Designing a minibinder against a Cytophagales response regulatory domain

We start with a 79-residue minibinder that lays two helices against its target, a response regulatory domain-containing protein from Cytophagales.

Target sequence: MSPTPIRCTLLVDDDPATNYLNRKLLQRLAVTGQVREALNGQEALHVLATSCTDPVAPACPDLIFLDVNMPVLNGFDFLAAYQQLPLARQQAIVIIMLTTSLHPADVARADALPVAGFLTKPLTAEKIAQVVQEHFGRANQER

Starting binder: QRRRRRRRRERRFRRFVRRVRHVFEQALAQGVPPEELLDDYPLLLNLLGKRARRSPRYRRAYRRFLRRYKRRYARRYGQ

The two are predicted to dock like this:
């Protein structure tokens, strides 16, 4: 199976300056097409609802970086709502949660949710490269 | 009443300082050149706080972080 290019990455963080710096980093790395931002889980759900009606649209995210702690609808609240959408069953969106520290309780909680992994903040070029390689760089071994 | 307004102003300023600290730590980890943070100053200041561009106190705090950042960046990525 060949690697699938990342059409769109969605950045979900309540700090717009954090989103700004992460957007610039993703643009420098040139690993994704569009970069979208949301300031909370509700905005993130709206982006998905409006951008993924056509599942192959360039604006439909393939990758989400999701901050755990947000005021309006936190990262876990977002995941619970996302899990109820038909989109969650129909798309293989890679969701990576971002946290200030990895606690065993957060890891255990994530096992029941549609996340591909956890990373500590801040996001870096090395962390992004690992996500891309692990989740989008599946070169078909044969062979 | 006056004490309450003063306490609200101080809380807002402390929040701004925490956000500035986080952004500069993120920038350092991402290897952002100090020149880019200087060039983006008006945009970043707006993103960090509603009152930041209009307040000399907020601007001075940002500049202090930027000066420290220049030293930290040179130490980590410079020669």
């Amino acid at each position: 199976m060949s690697p699938t290019p990342i059409r769109c990455t969605l950045l979900v963080d309540d700090d717009p300056a954090t989103n700004y710096l992460n957007r610039k980093l993703l643009q420098r790395l040139a690993v994704t097409g569009q970069v979208r931002e949301a300031l909370n889980g509700q905005e993130a759900l709206h982006v998905l609802a409006t951008s993924c009606t056509d599942p192959v649209a360039p604006a439909c995210p393939d990758l989400i970086f999701l901050d755990v702690n947000m005021p309006v609808l936190n990262g876990f609240d977002f995941l619970a709502a996302y899990q109820q959408l038909p989109l969650a069953r129909q798309q293989a969106i890679v969701i990576i949660m971002l946290t200030t520290s990895l606690h065993p309780a957060d890891v255990a909680r994530a096992d029941a949710l549609p996340v591909a992994g956890f990373l500590t903040k801040p996001l870096t070029a090395e962390k992004i490269a690992q996500v891309v390689q692990e989740h989008f760089g599946r070169a078909n071994q044969e062979r | 009443q006056r004490r309450r307004r003063r306490r609200r102003r101080e809380r807002r300023f402390r929040r701004f300082v925490r956000r500035v600290r986080h952004v500069f730590e993120q920038a350092l980890a991402q290897g952002v050149p100090p020149e880019e943070l200087l060039d983006d100053y008006p945009l970043l200041l707006n993103l960090l706080g509603k009152r930041a561009r209009r307040s000399p106190r907020y601007r001075r705090a940002y500049r202090r972080f930027l000066r420290r950042y220049k030293r930290r960046y040179a130490r980590r990525y410079g020669q």

Every structure and every effect on binding here comes from computation, not from an experiment.

On the binder's first helix, Arg19 forms a salt bridge with target Asp15, while Val23 and Ala29 rest against target Ala17 and Pro122, respectively. Binder Gln26 hydrogen-bonds to target Thr18 and Asn22, and binder Gln30 to target Asn22 and the backbone of Leu123. On the second helix, Asp40, Leu43, Leu44 and Leu47 gather around target Tyr20. Binder Leu48 meets target Ala17, and binder Glu36 and Asp40 pair with target Lys24.

This design is our first template. Each variant is built on the current template, is compared with it, and replaces it only if predicted to bind better.

1. Variant Q30E is predicted to behave as a weaker binder. Glutamate still lies against target Leu25, but the hydrogen bonds to target Asn22 and the Leu123 backbone are gone. Unlike glutamine, its side chain cannot donate a hydrogen bond, which is probably what this site asks for.

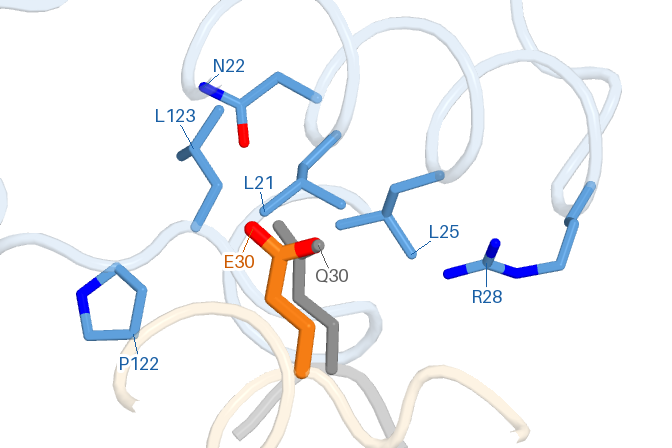
Q30E near target Asn22, Leu25 and Leu123, with the old side chain gray, the new one orange and target residues blue. Dashes in these pictures mark polar contacts in a single prediction; the text counts only contacts that most of the models share.

2. With A29G/E36R/L48R, binding is expected to decrease sharply. The original residues meet target Pro122, Lys24 and Ala17, respectively, and the variant cannot be placed reliably. An arginine facing Lys24 could turn attraction into repulsion, but we cannot separate the three changes.

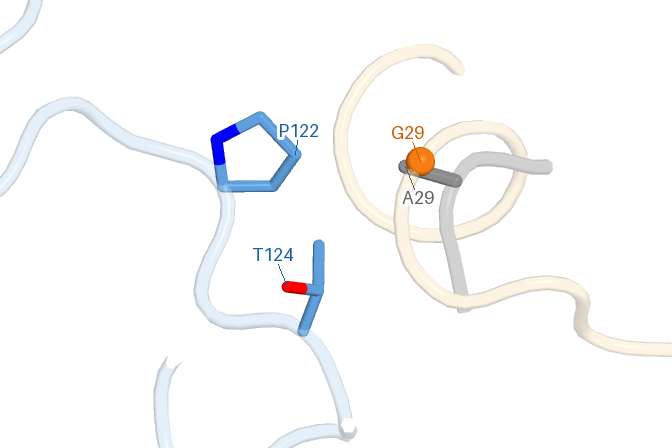
A29G beside target Pro122 and Thr124.

3. The predicted effect of V23A on binding is a large reduction. Binder Val23 leans on target Ala17, and with alanine no dependable binding arrangement emerges. Lost nonpolar contact may matter in this particular template, though that need not be a general rule for the position.

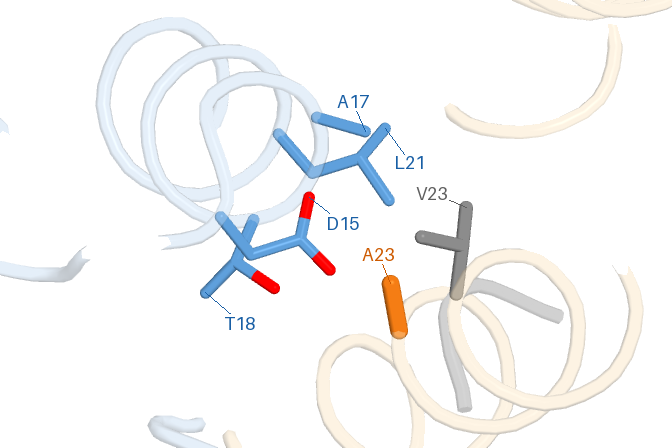
V23A, with the variant laid onto the earlier pose, near target Ala17 and Leu21.

4. When V23N/Q26N/A29S modifies the binder, its computed affinity falls steeply. The template uses these positions to cover target Ala17, Thr18, Leu21, Asn22 and Pro122, while the variant's placement is uncertain. Shortening the glutamine and making its nonpolar neighbours polar could each contribute.

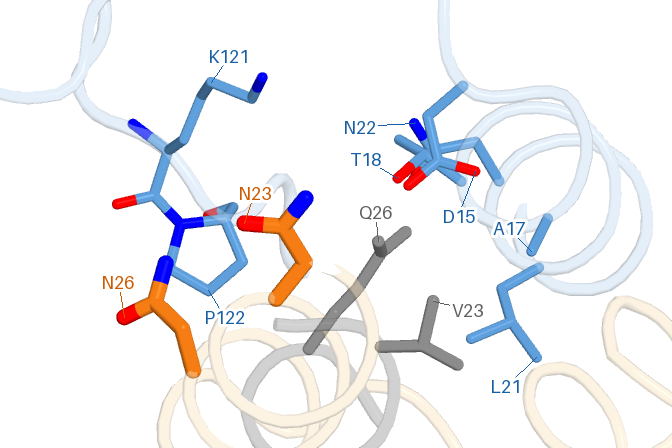
Q26N and V23N, superimposed on the earlier pose, near target Ala17, Thr18 and Asn22.

5. The modelled interface after Q30K is plausibly about as stable as before. Lysine, a hydrogen-bond donor, keeps the links to target Asn22, Leu25 and Leu123. It adds contact with target Leu21 and a bond from its own backbone to target Arg28. Perhaps offsetting this, binder Gln26 releases target Asn22 and binder Leu48 leaves target Ala17. The template keeps glutamine.

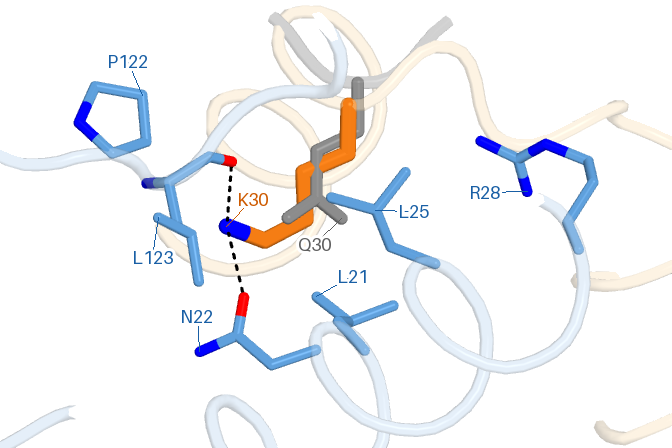
Q30K among target Leu21, Asn22, Leu25, Arg28 and Leu123.

6. Variant A29V is predicted to behave as an improved binder. Both alanine and valine sit against target Pro122, so the partner is the same. Valine's extra methyl groups probably cover the nonpolar proline ring more fully. We carry A29V forward into the template.

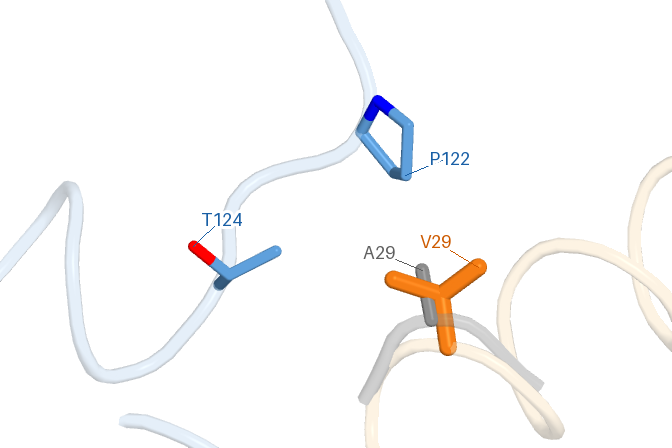
A29V beside target Pro122 and Thr124.

7. Once A27F is introduced, binding is expected to drop far below the template's. Binder Ala27 only grazes target Leu21, and the phenylalanine variant yields no trustworthy complex. The gap there may be too narrow for an aromatic ring.

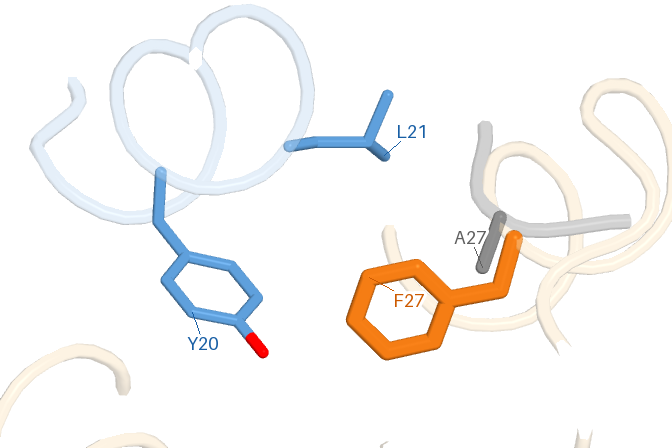
A27F near target Tyr20 and Leu21.

8. The computed effect of V23A/R51G on binding is an improvement. In this template, binder position 23 only brushes target Ala17 and Leu21 with either side chain, and binder loop position 51 has no lasting target contact before or after. Binder Ala27 now settles against target Leu21, while binder Leu47 loses target Ala17. Recall that V23A alone fares badly in the starting design: Val29 or Gly51 may alter its effect, but the contacts do not show how. Both changes join the template.

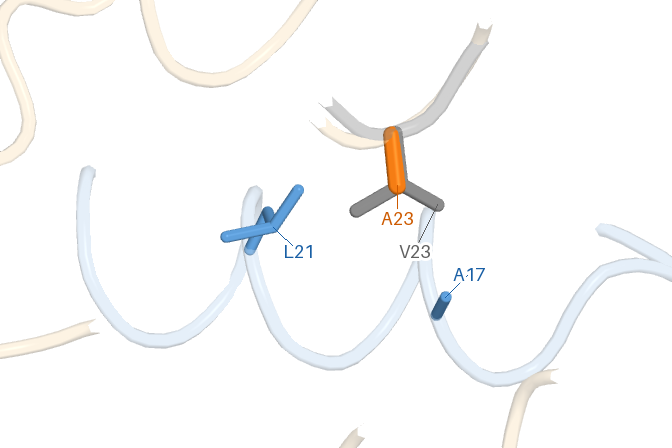
V23A near target Ala17 and Leu21.

9. With L47E, the binder's predicted affinity falls a long way. Leucine spans target Pro16 and Tyr20, whereas glutamate holds only Pro16, and binder Arg19 loses its salt bridge to target Asp15. A carboxylate seems poorly suited to this nonpolar patch next to an acidic residue.

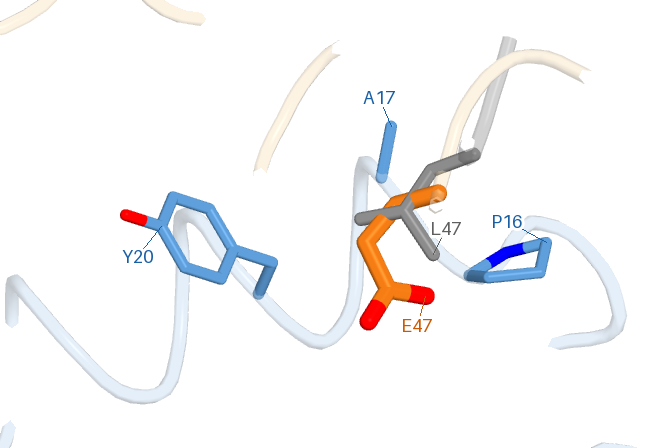
L47E beside target Pro16, Ala17 and Tyr20.

10. The modelled interface after V29A/L47K is plausibly much less stable. Binder Ala29 lets go of target Pro122, and binder Lys47 keeps target Pro16 but trades Tyr20 for a salt bridge with target Glu37. The binder shifts, gaining some contacts while its Gln26 loses the hydrogen bonds to target Thr18 and Asn22. The new ion pair apparently cannot make up for the losses.

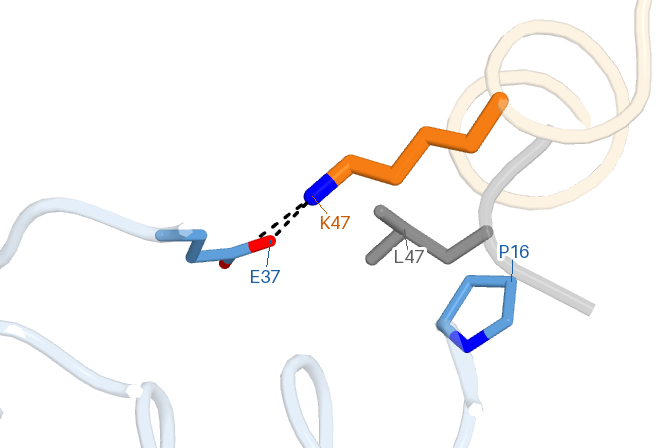
L47K near target Pro16 and Glu37, with the old binder laid onto the new pose.

11. Variant A27I/L43E/L48M is predicted to behave as a severely compromised binder. The replaced residues make nonpolar contacts with target Leu21, Tyr20 and Ala17, respectively, and we have no reliable structure to compare. Crowding near Leu21 and charge beside Tyr20 are both possible causes.

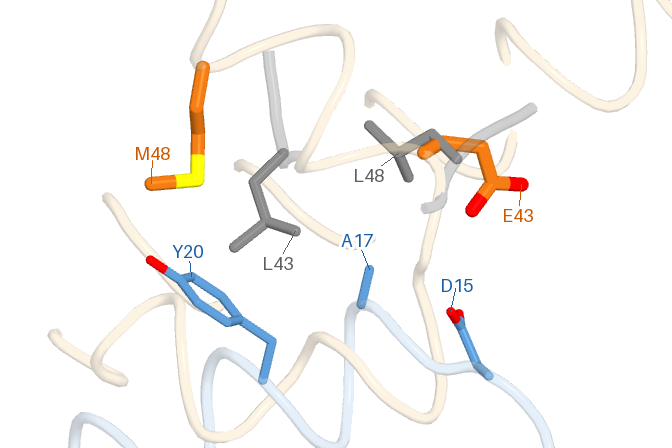
L48M and L43E, superimposed on the earlier pose, near target Asp15, Ala17 and Tyr20.

12. With V29Y/Q30I, binding is expected to decrease greatly. Binder Tyr29 lies against target Thr124 instead of Pro122. Binder Ile30 touches target Leu21 and Leu25 but makes none of glutamine's hydrogen bonds, and binder Gln26 loses target Thr18 and Pro122. Added bulk and greasy contact seem a poor exchange for this polar network.

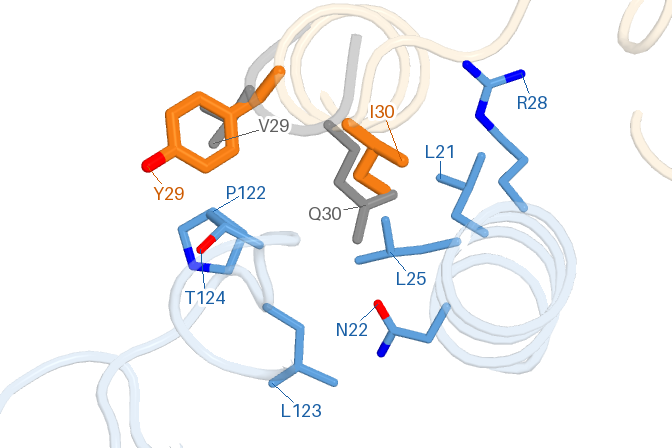
Q30I and V29Y near target Leu21, Leu25, Pro122 and Thr124.

13. The predicted effect of R19F/D40N/L47K, judged against the template, is a large reduction in binding. Binder Phe19 gives up the salt bridge to target Asp15, although binder Lys47 forms one in its place. Target Tyr20 loses its close contacts with binder positions 40, 44 and 47, and picks up binder Glu36 and Asp39. Dismantling the original cluster around that ring is a plausible cost, though no change is isolated.

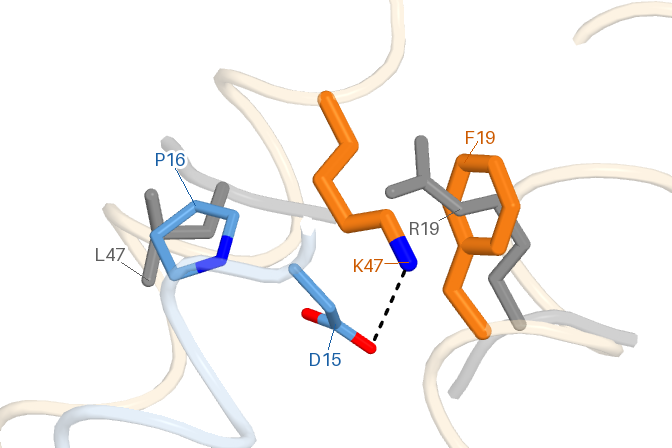
L47K and R19F near target Asp15 and Pro16, with the old binder laid onto the new pose.

14. When Q30N modifies the binder, its computed affinity falls sharply. Asparagine retains target Leu25 and the bond from its own backbone to target Arg28, but loses target Asn22 and Leu123. Binder Ala27 also comes off target Leu21. The amide is the same and the chain just one carbon shorter, so reach appears to matter as well as chemistry.

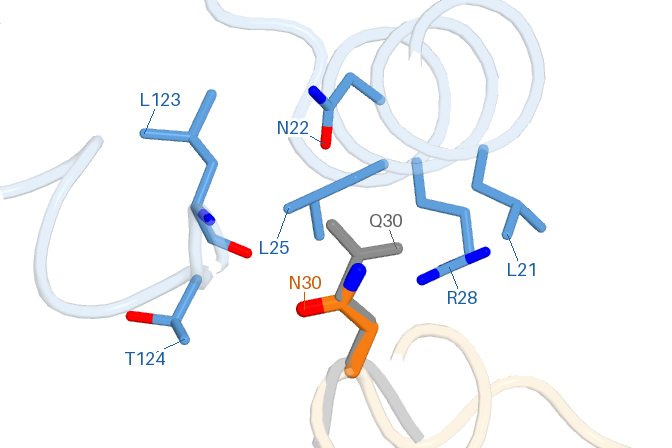
Q30N among target Asn22, Leu25, Arg28 and Leu123.

15. The interface after Q30L/L44M is predicted to be far less stable. In the template, Gln30 bonds to target Asn22, Arg28 and Leu123, and Leu44 presses on target Tyr20; the variant finds no convincing fit. Leucine's lack of a side-chain donor fits our other results at position 30, but the methionine may share the blame.

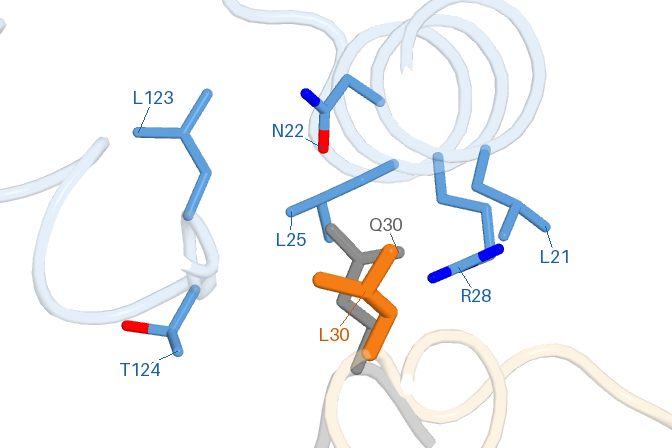
Q30L among target Asn22, Leu25, Arg28 and Leu123.

16. Variant H22R/Y41M/P42D is predicted to behave as a stronger binder. Binder His22 hardly reaches target Asp15 and Thr18, whereas arginine forms a salt bridge with Asp15 alongside binder Arg19. Binder positions 41 and 42 make no sustained target contact in either design. The bridge is a tempting explanation, but the changes arrive together, and all three enter the template.

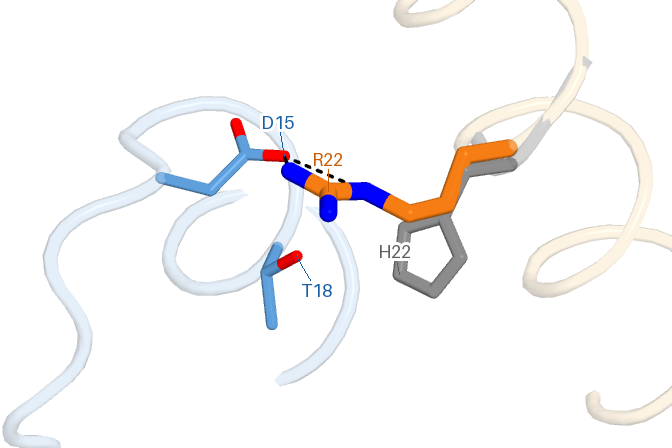
H22R near target Asp15 and Thr18.

17. Once R22N is introduced, binding is expected to stay roughly level with the template. The binder's new asparagine loses the bridge to target Asp15 and finds no steady partner. That bridge therefore looks dispensable, and the previous gain may owe something to binder positions 41 and 42, in a way the contacts do not explain. The template keeps Arg22.

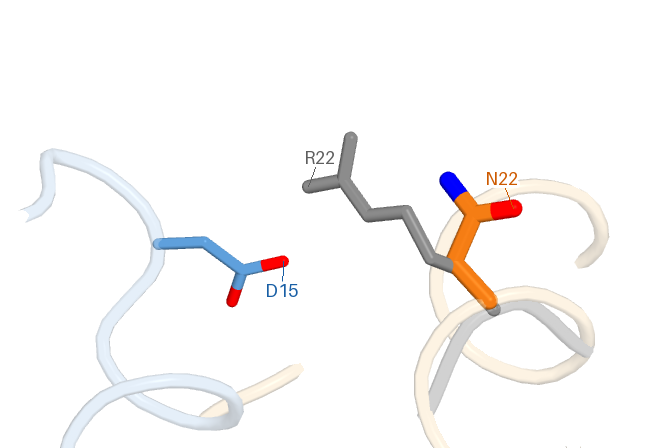
R22N near target Asp15.

18. The computed effect of R19T/A23W/Q30E on binding is a large reduction. Binder Thr19 replaces the salt bridge to target Asp15 with a hydrogen bond, and binder Trp23 lies on target Leu21 and Leu25. Binder Glu30 pairs with target Arg28 and bonds to the target Ala125 backbone, leaving Asn22 and Leu123. The binder shifts, its Arg22 losing target Asp15 and its Gln26 losing target Thr18. The new contacts seem to come at the expense of a better fit.

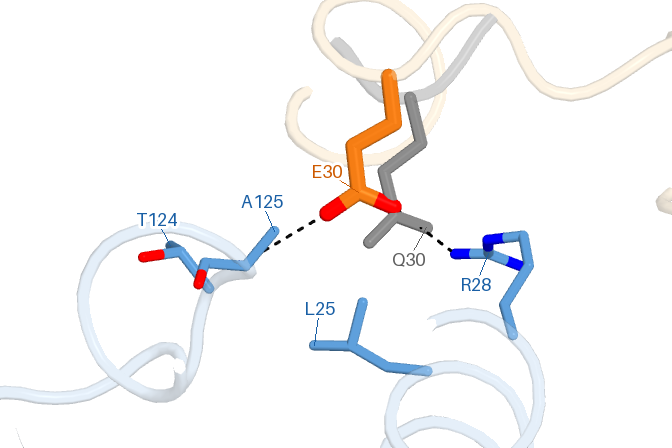
Q30E near target Leu25, Arg28 and Ala125, with the old binder laid onto the new pose.

The best design is variant 16, which carries H22R/V23A/A29V/Y41M/P42D/R51G. It is predicted to bind far better than the start, and its interface is modelled with confidence.

Final binder: QRRRRRRRRERRFRRFVRRVRRAFEQALVQGVPPEELLDDMDLLLNLLGKGARRSPRYRRAYRRFLRRYKRRYARRYGQ

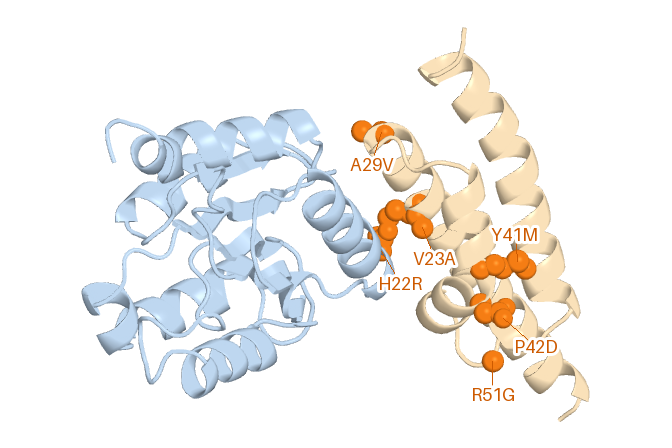
The whole final complex, with the target pale blue, the binder pale orange and side chains that differ from the start as orange spheres.

So what does this target want? On the binder's first helix, the predictions favor a long hydrogen-bond donor at position 30, glutamine or lysine, reaching target Asn22 and the Leu123 backbone. They favor valine at 29 against target Pro122 and a small residue at 27 against target Leu21. The best design also keeps Gln26 on target Thr18 and Asn22, and Arg19 on target Asp15, though neither is changed alone. Arginine at binder position 22 appears optional, and the value of alanine at 23 depends on context.

On the second helix, the favored designs keep leucines at 43, 44, 47 and 48 over target Pro16, Ala17 and Tyr20, with the clearest evidence for Leu47. They also keep acidic residues at 36 and 40 facing target Lys24. The predictions argue against charge in that leucine patch, bulk at binder position 27, and a short, acidic or purely nonpolar side chain at 30. They also suggest caution over any new salt bridge that costs the binder its existing hydrogen bonds and packing.